User: The target is a DUF3024 domain-containing protein from Gammaproteobacteria: MSQYTFPVTPQLNAISEFLSEAHARIQQNFTTINPVVGINQQMRASGIPADVITIDCLTSNRRILIILHDSTPDVARYQFGKRDRDPEKAYREIALNALTADQLYQWMGEYFSE

The starting design is a 76-residue minibinder: SKEEKRAEIRAMMFAMFTALPALARGRGDIEVDEKIYKAFAKFAEKNGAGDSPFFRELKKEFEEAVEEVKRKKAKQ

A model of the two together, with the target as the first chain:
């Protein structure tokens, strides 16, 4: 199923800009990491007001999942996992204002370098 | 590709799982919450997720949340 496009929330817009910056910094400082960022709004087509962000390291199948739910706009929910298996039930929350380009750079550098 | 679609569906199942507490708490309208869940389940099955152990667990968790809402309303 192709991804539907819905209006971009302020939260998604902010994270997208930080992701672009962090991705560029990763490419400058790491030769073997080339993360692929995906944004999926298909949950909205099902009536669930949330956006899904995936950051994938395709060589290791490691994945950072980030969920932005409209009812909790000040919080992002996330998990470090693998793209080739079911997600774990456990997840963490981070204040949205703490999910900066620096934080995303650190996550990608540390998790995709393991 | 088929692998990319499955990886995308896994991310959506996780998103649905993280939304369950808000759906169960925030509406109070169990019929609407069930409709949303059924739409997602149909979408997931159409895209090959019907046999996933995580999908089965998500279904169980949603059904338990629905039952809890019904139990609370029956006590009123």
């Amino acid at each position: 199923m192709s991804q539907y496009t819905f209006p971009v929330t302020p939260q998604l817009n902010a994270i997208s800009e930080f992701l672009s910056e962090a991705h560029a910094r990763i490419q400058q400082n790491f030769t073997t990491i080339n993360p692929v960022v995906g944004i999926n709004q298909q949950m909205r087509a099902s009536g669930i007001p949330a956006d899904v962000i995936t950051i994938d390291c395709l060589t290791s199948n490691r994945r950072i999942l980030i969920i932005l739910h409209d009812s909790t706009p000040d919080v992002a929910r996330y998990q470090f996992g693998k793209r080739d298996r079911d997600p774990e039930k456990a997840y963490r929350e981070i204040a949205l204002n703490a999910l900066t380009a620096d934080q995303l750079y650190q996550w990608m550098g540390e998790y995709f370098s393991e | 590709s088929k692998e990319e679609k499955r990886a995308e569906i896994r991310a959506m199942m996780f998103a649905m799982f993280t939304a369950l507490p808000a759906l169960a708490r925030g509406r109070g309208d169990i019929e609407v919450d069930e409709k949303i869940y059924k739409a997602f389940a149909k979408f997931a099955e159409k895209n090959g997720a019907g046999d996933s152990p995580f999908f089965r667990e998500l279904k169980k968790e949603f059904e338990e949340a629905v039952e809890e809402v019904k139990r609370k309303k029956a006590k009123q």

How does it sit on the target?

Advisor: Its first helix supplies most of the interface. Binder M12, A15 and M16 gather around target M43, while F14 lies among target L65, I67, Y78, Q79, P87 and Y91. From the second helix, I36 touches target I48. Binder R10, S52 and F54 engage the target loop around D86, and binder E57 and E61 form salt bridges with target K89. All structures and binding effects here are computed predictions, not measurements.

User: With that as the baseline, what does E8K/F54M do?

Advisor: The pair is predicted to be harmful. In the baseline, binder E8 hydrogen-bonds to target N40, and binder F54 rests against target D86, P87 and K89. Reversing a charge and removing a ring could disturb both sites, but the mutant cannot be placed reliably, so the cause stays open.

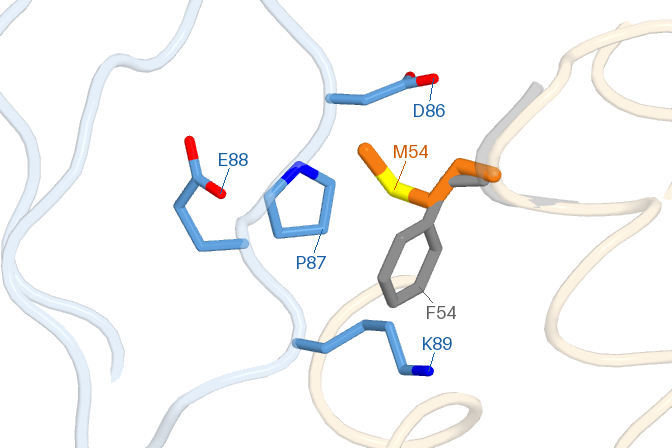
F54M is overlaid on the baseline pose near target D86, P87 and K89, with the old side chain gray, the new one orange and target residues blue. The close-ups each come from a single predicted structure, whose polar contacts are dashed; the discussion ignores those that don't recur across predictions.

User: What about T18I?

Advisor: Predicted affinity increases, and this mutant becomes the baseline. Both side chains contact target R77 and Y91. Isoleucine replaces a hydroxyl with more hydrocarbon, which probably suits the tyrosine ring and the nonpolar stem of the arginine.

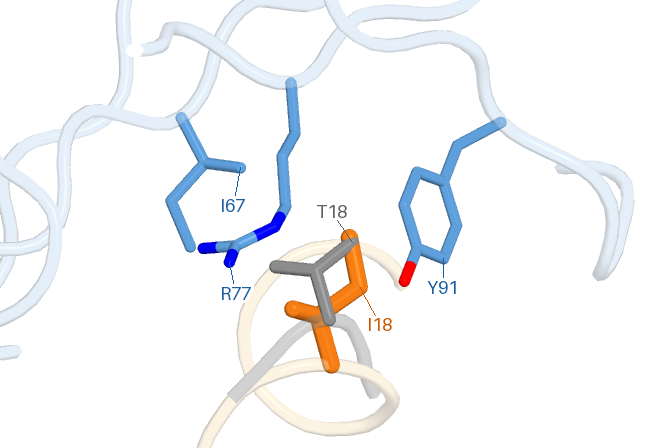
T18I is shown with target I67, R77 and Y91.

User: How does A15R/F17Q/A19G fare?

Advisor: It is expected to be a much weaker binder, and it has no dependable placement. Baseline A15 sits against target M43, and F17 against target K89. Arginine may crowd the interface, glutamine gives up a ring, and glycine can loosen a helix, but their effects cannot be separated.

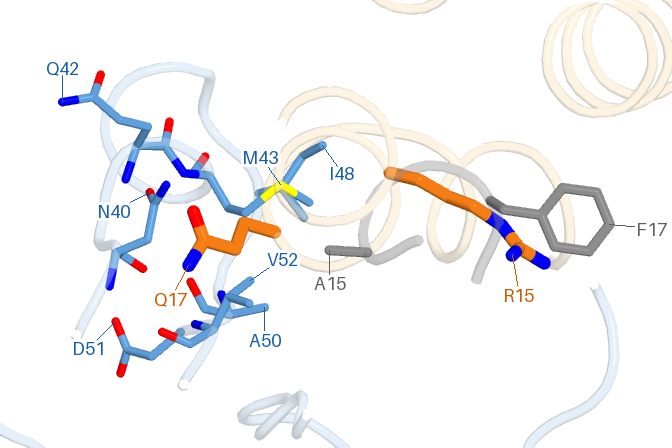
A15R and F17Q are overlaid on the baseline pose, with target M43, I48, A50 and V52.

User: And M12F?

Advisor: This swap is predicted to diminish binding. Binder M12 touches target Q42, and phenylalanine reaches M43 as well. Meanwhile, binder M13 loses target P87, and F14 exchanges target Y78 for I67. The rigid ring may shift the helix unfavorably.

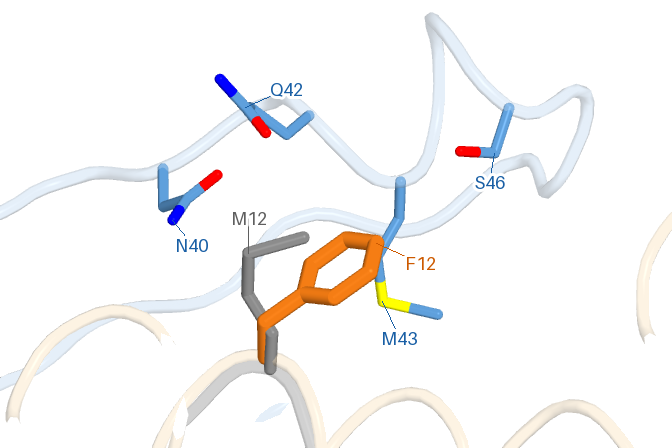
M12F appears beside target N40, Q42, M43 and S46.

User: What happens with E4D/E8N/F14I?

Advisor: Predicted affinity decreases. Binder D4 gains a salt bridge to target R83, while N8 only grazes target R63. At binder position 14, isoleucine keeps target L65 and P87 and adds K89, but loses Y78, Q79 and Y91. Its shorter reach may outweigh the new charge pair, though no swap is isolated.

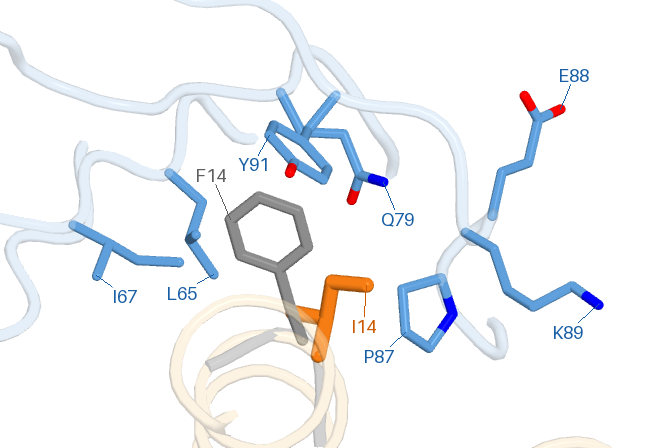
F14I is shown among target L65, Q79, P87, K89 and Y91.

User: What does F14M/A19V give?

Advisor: It is predicted to boost binding, and both swaps enter the baseline. Binder M14 retains target L65, P87 and Y91, though not Y78 or Q79. V19 settles against target I48 and H69, which alanine hardly reaches. That fuller fit may explain the gain, but the credit belongs to the pair.

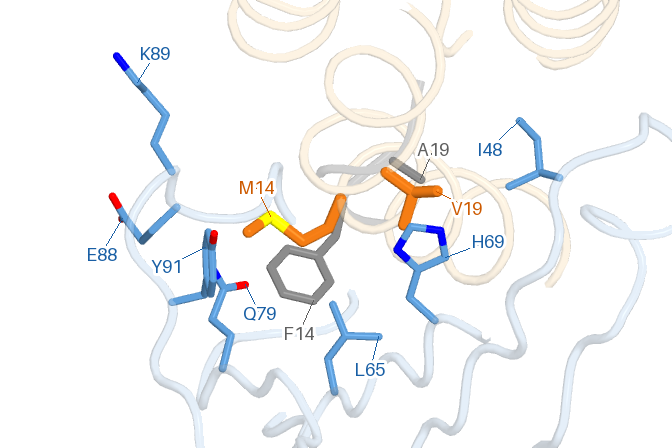
F14M and A19V are drawn with target I48, L65, H69, Q79 and Y91.

User: And F17W/R27Q/I36F?

Advisor: The combination is predicted to be beneficial, so all three swaps are carried forward. Binder W17 keeps the contact with target K89 and adds a hydrogen bond to its backbone, which a phenylalanine ring cannot donate. F36 extends isoleucine's coverage of target S46 and I48 to Q42 and M43. Binder position 27 stays peripheral, making the aromatic swaps the likelier contributors.

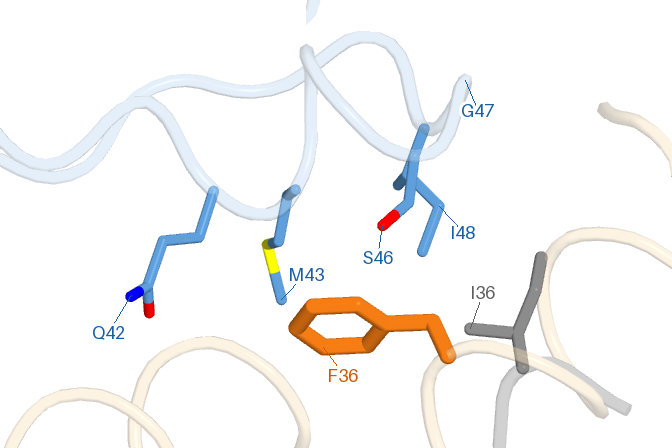
I36F is shown with target Q42, M43, S46 and I48.

User: How does W17Y/A22T compare with that baseline?

Advisor: It is predicted to be neutral, and the baseline stays. Binder Y17 still lies along target K89, without the backbone hydrogen bond. T22 merely brushes target H69 and S71, whereas alanine rests against H69. Together these losses appear to cost little.

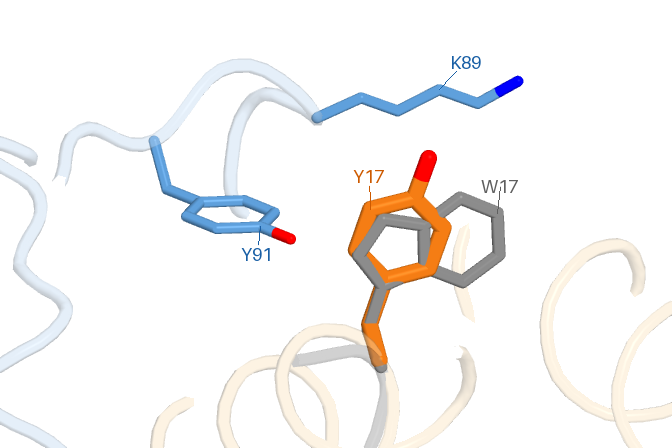
W17Y, from the double mutant, appears with target K89 and Y91.

User: What about W17Y alone?

Advisor: Predicted affinity is essentially unchanged, and W17 is retained. Tyrosine again touches target K89 without the hydrogen bond, and binder M14 also picks up K89. This suggests that the bond is dispensable when an aromatic ring still covers the lysine.

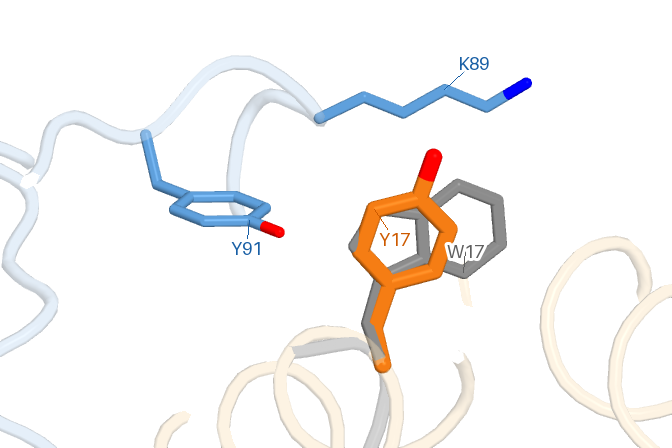
W17Y alone is drawn beside target K89 and Y91.

User: What does A7S do?

Advisor: It is predicted to be harmless but no improvement, so A7 stays. Serine keeps the binder's backbone hydrogen bond to target R63 and adds bonds to R63 and R83, replacing alanine's nonpolar contact with R83. The new bonds may only repay the cost of taking these groups away from water.

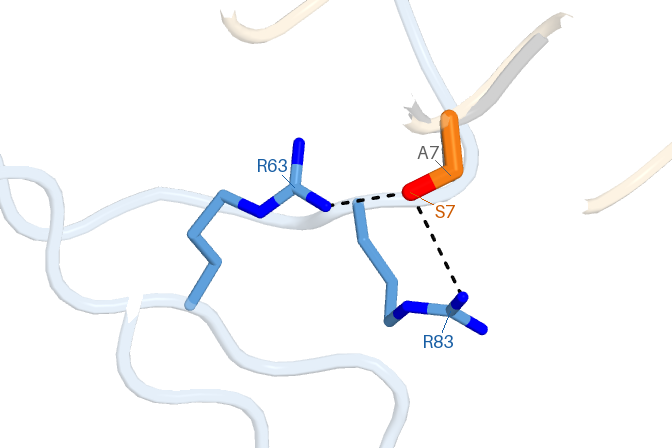
A7S is shown with target R63 and R83.

User: And A7I/A15I/F36H?

Advisor: This mutant is predicted to be strongly deleterious, and no trustworthy bound arrangement emerges. In the baseline, A7 sits against target R83, A15 against target M43, V52 and I67, and F36 across the target's M43 and I48 patch. Isoleucines may overfill the alanine sites, and histidine is more polar than phenylalanine, but any of the three could be responsible.

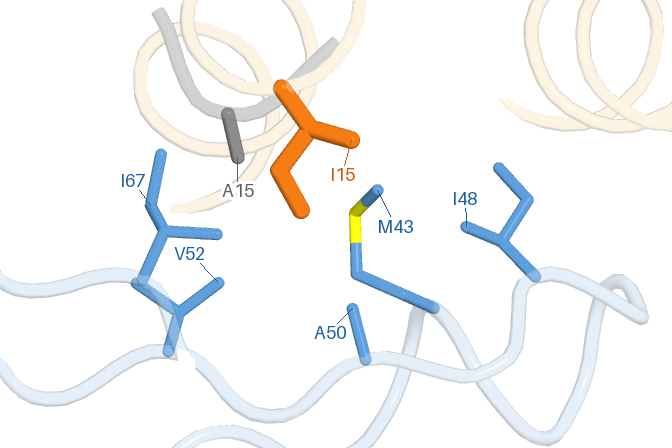
A15I appears among target M43, I48, A50, V52 and I67.

User: How about W17Y/V32P/G50A?

Advisor: Predicted affinity decreases sharply. Binder Y17 keeps target K89, and binder position 50 has no lasting contact before or after. Proline loses valine's contact with target G47, and nearby binder F36 loses target Q42 and M43. Since W17Y alone is tolerated, distortion of the second helix by proline is the leading explanation, although G50A could matter too.

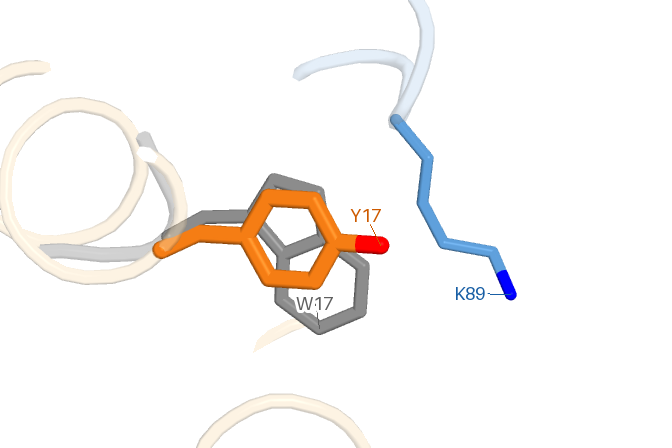
W17Y, from the triple mutant, is drawn with target K89.

User: What comes of A7E/M14W/F54K?

Advisor: A far weaker binder is expected, with no reliable pose to inspect. Tryptophan may be too bulky for the space that binder M14 occupies among target L65, Q79, P87 and Y91. Lysine in place of binder F54 would bring positive charge near target K89, and glutamate needs more room than binder A7. These remain guesses.

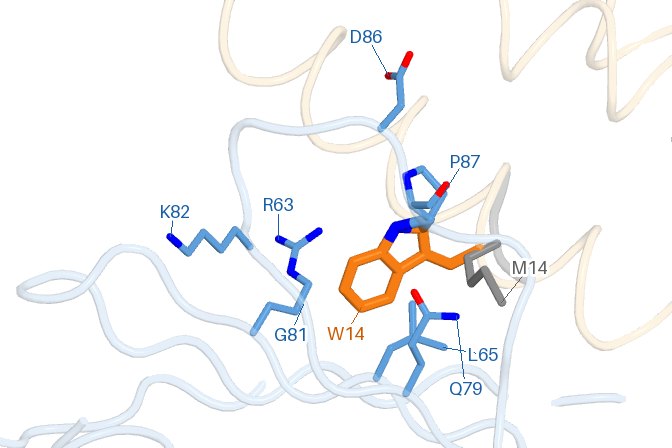
M14W is shown with target R63, L65, Q79 and P87.

User: And A15L by itself?

Advisor: It is predicted to be very harmful. Leucine keeps alanine's partners, target M43, V52 and I67, and adds I48 and A50. However, binder V19 loses target H69, and F36 loses target Q42. The larger side chain probably wedges the helix out of position, which also fits the mutants carrying arginine or isoleucine here. Touching more residues need not mean fitting better.

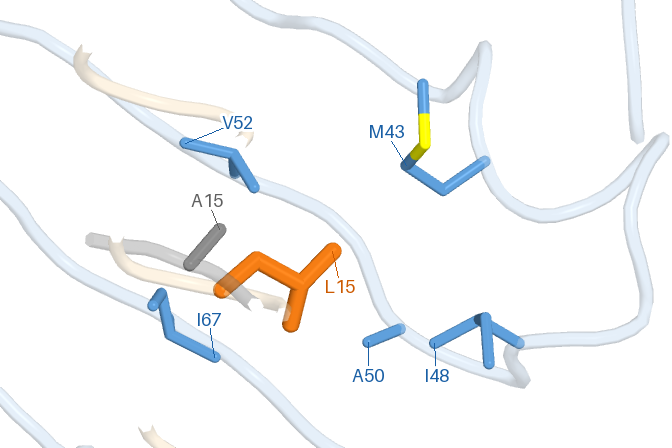
A15L is drawn among target M43, I48, A50, V52 and I67.

User: What does F54L change?

Advisor: Predicted affinity holds about level, and the swap is not adopted. Leucine preserves the contacts with target P87 and K89 but loses those with D86, including the hydrogen bond from the binder's backbone. A nonpolar side chain seems sufficient here, even without a ring.

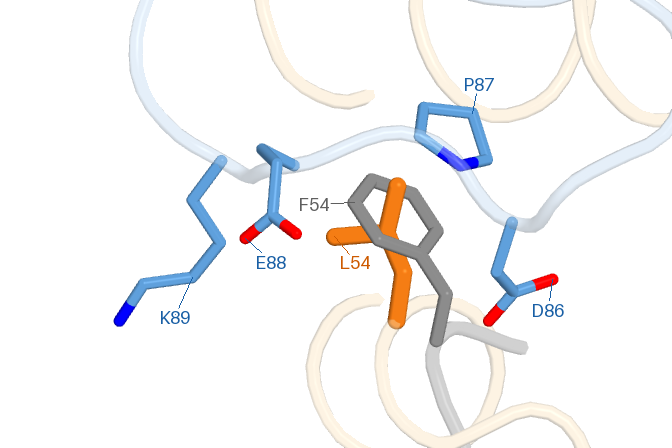
F54L appears beside target D86, P87, E88 and K89.

User: How does M14T/W17V turn out?

Advisor: The pair is predicted to diminish binding greatly. Binder T14 keeps target L65 and Q79 but falls short of P87 and Y91. V17 still touches target K89, without the hydrogen bond. Both new residues are short, branch near the backbone and favor helices less, so poorer coverage and a less stable helix are both plausible.

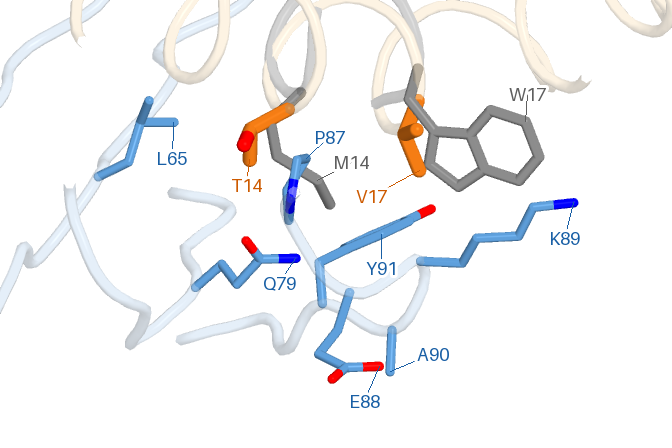
M14T and W17V are shown with target L65, Q79, P87, K89 and Y91.

User: What about M12R?

Advisor: This mutant is expected to be a weaker binder. Arginine trades methionine's contact with target M43 for a hydrogen bond to Q42, and binder A15 loses target I67. Taken with M12F, this suggests that the site prefers a side chain that is both flexible and nonpolar.

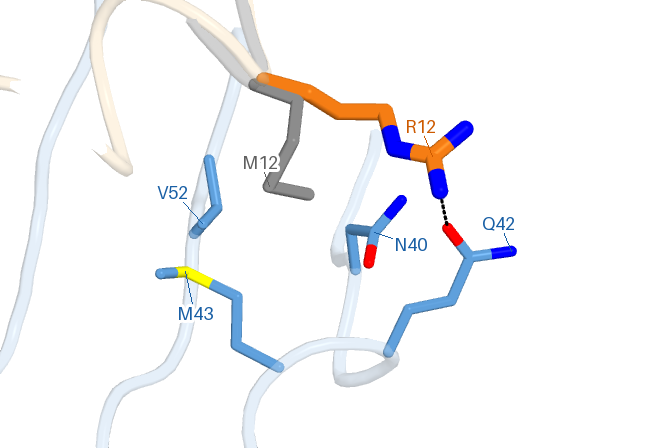
M12R is drawn near target N40, Q42, M43 and V52.

User: And R10Q?

Advisor: The swap is predicted to be neutral, so R10 remains. Arginine hydrogen-bonds to the backbone of target R83 and lies along D84 and R85. Glutamine instead bonds to target R63 and the backbones of K82 and R85, and touches P87. One polar network apparently substitutes for the other.

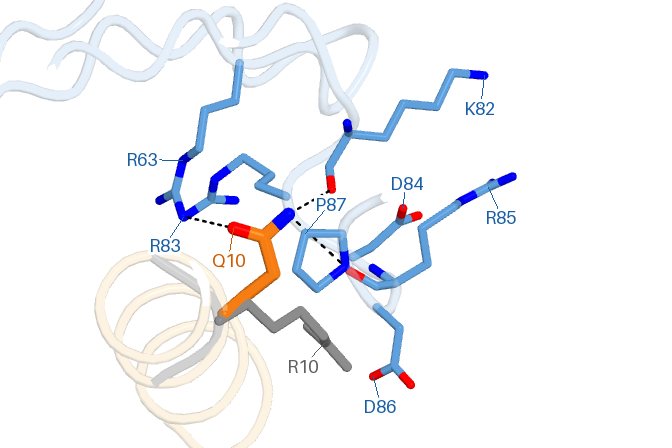
R10Q appears with target R63 and the target stretch from K82 to P87.

User: What does M13R/A22S/V32L do?

Advisor: A large decrease in affinity is predicted. Binder R13 forms a salt bridge with target D86, which methionine only skims, but binder F54 loses its backbone hydrogen bond to that residue. Binder S22 and L32 also have looser contact with target H69 and G47, respectively, than the residues they replace. These losses may outweigh the salt bridge, though no single swap can be blamed.

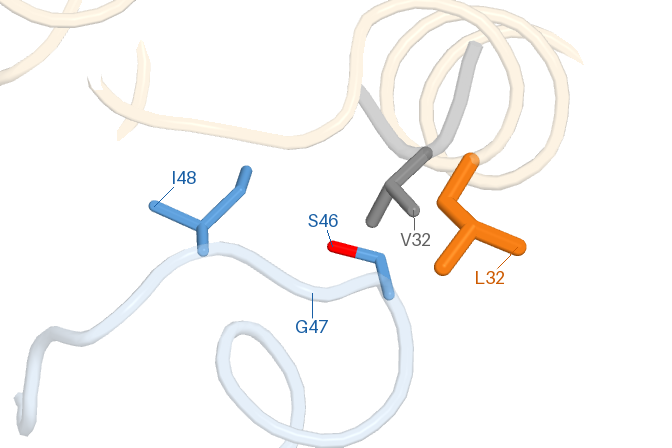
V32L is shown beside target S46, G47 and I48.

User: Which design comes out best overall?

Advisor: The baseline carrying F14M/F17W/T18I/A19V/R27Q/I36F does. It is expected to be a much stronger binder than the start, and its interface is modelled with confidence. Its sequence is: SKEEKRAEIRAMMMAMWIVLPALARGQGDIEVDEKFYKAFAKFAEKNGAGDSPFFRELKKEFEEAVEEVKRKKAKQ

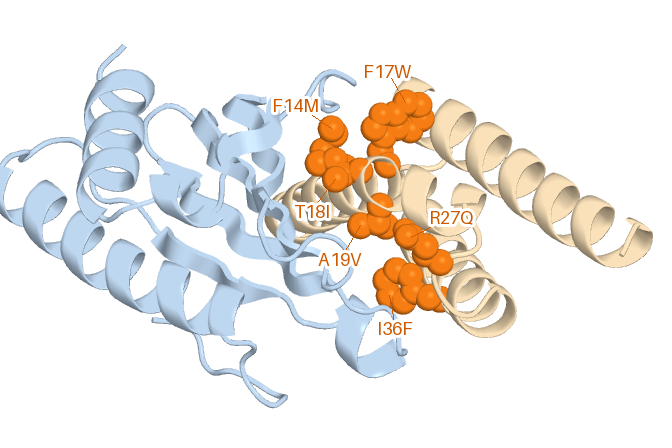
The final complex shows the target in pale blue and the binder in pale orange, with side chains that differ from the start as orange spheres.

User: So what does this target want from a binder?

Advisor: The predictions favor a nonpolar face on the first helix, with each side chain sized to its site. Single swaps give the clearest evidence: isoleucine at binder position 18 against target R77 and Y91, flexible methionine at 12 beside target M43, and small alanine at 15 facing target M43, V52 and I67.

Combined swaps support methionine at binder position 14, reaching target L65, P87 and Y91, along with valine at 19 by target H69 and phenylalanine at 36 over target M43 and I48. Around target K89, binder position 17 accepts tryptophan or tyrosine, and 54 accepts phenylalanine or leucine. Near target R63 and R83, alanine or serine suits binder position 7, and arginine or glutamine suits 10.

The predictions argue most clearly against enlarging binder A15, and also against phenylalanine or arginine at 12. Less directly, they disfavor short branched residues or tryptophan at 14, and proline in the second helix. Extra hydrogen bonds and salt bridges bring no dependable predicted gain, so the close nonpolar fit comes first.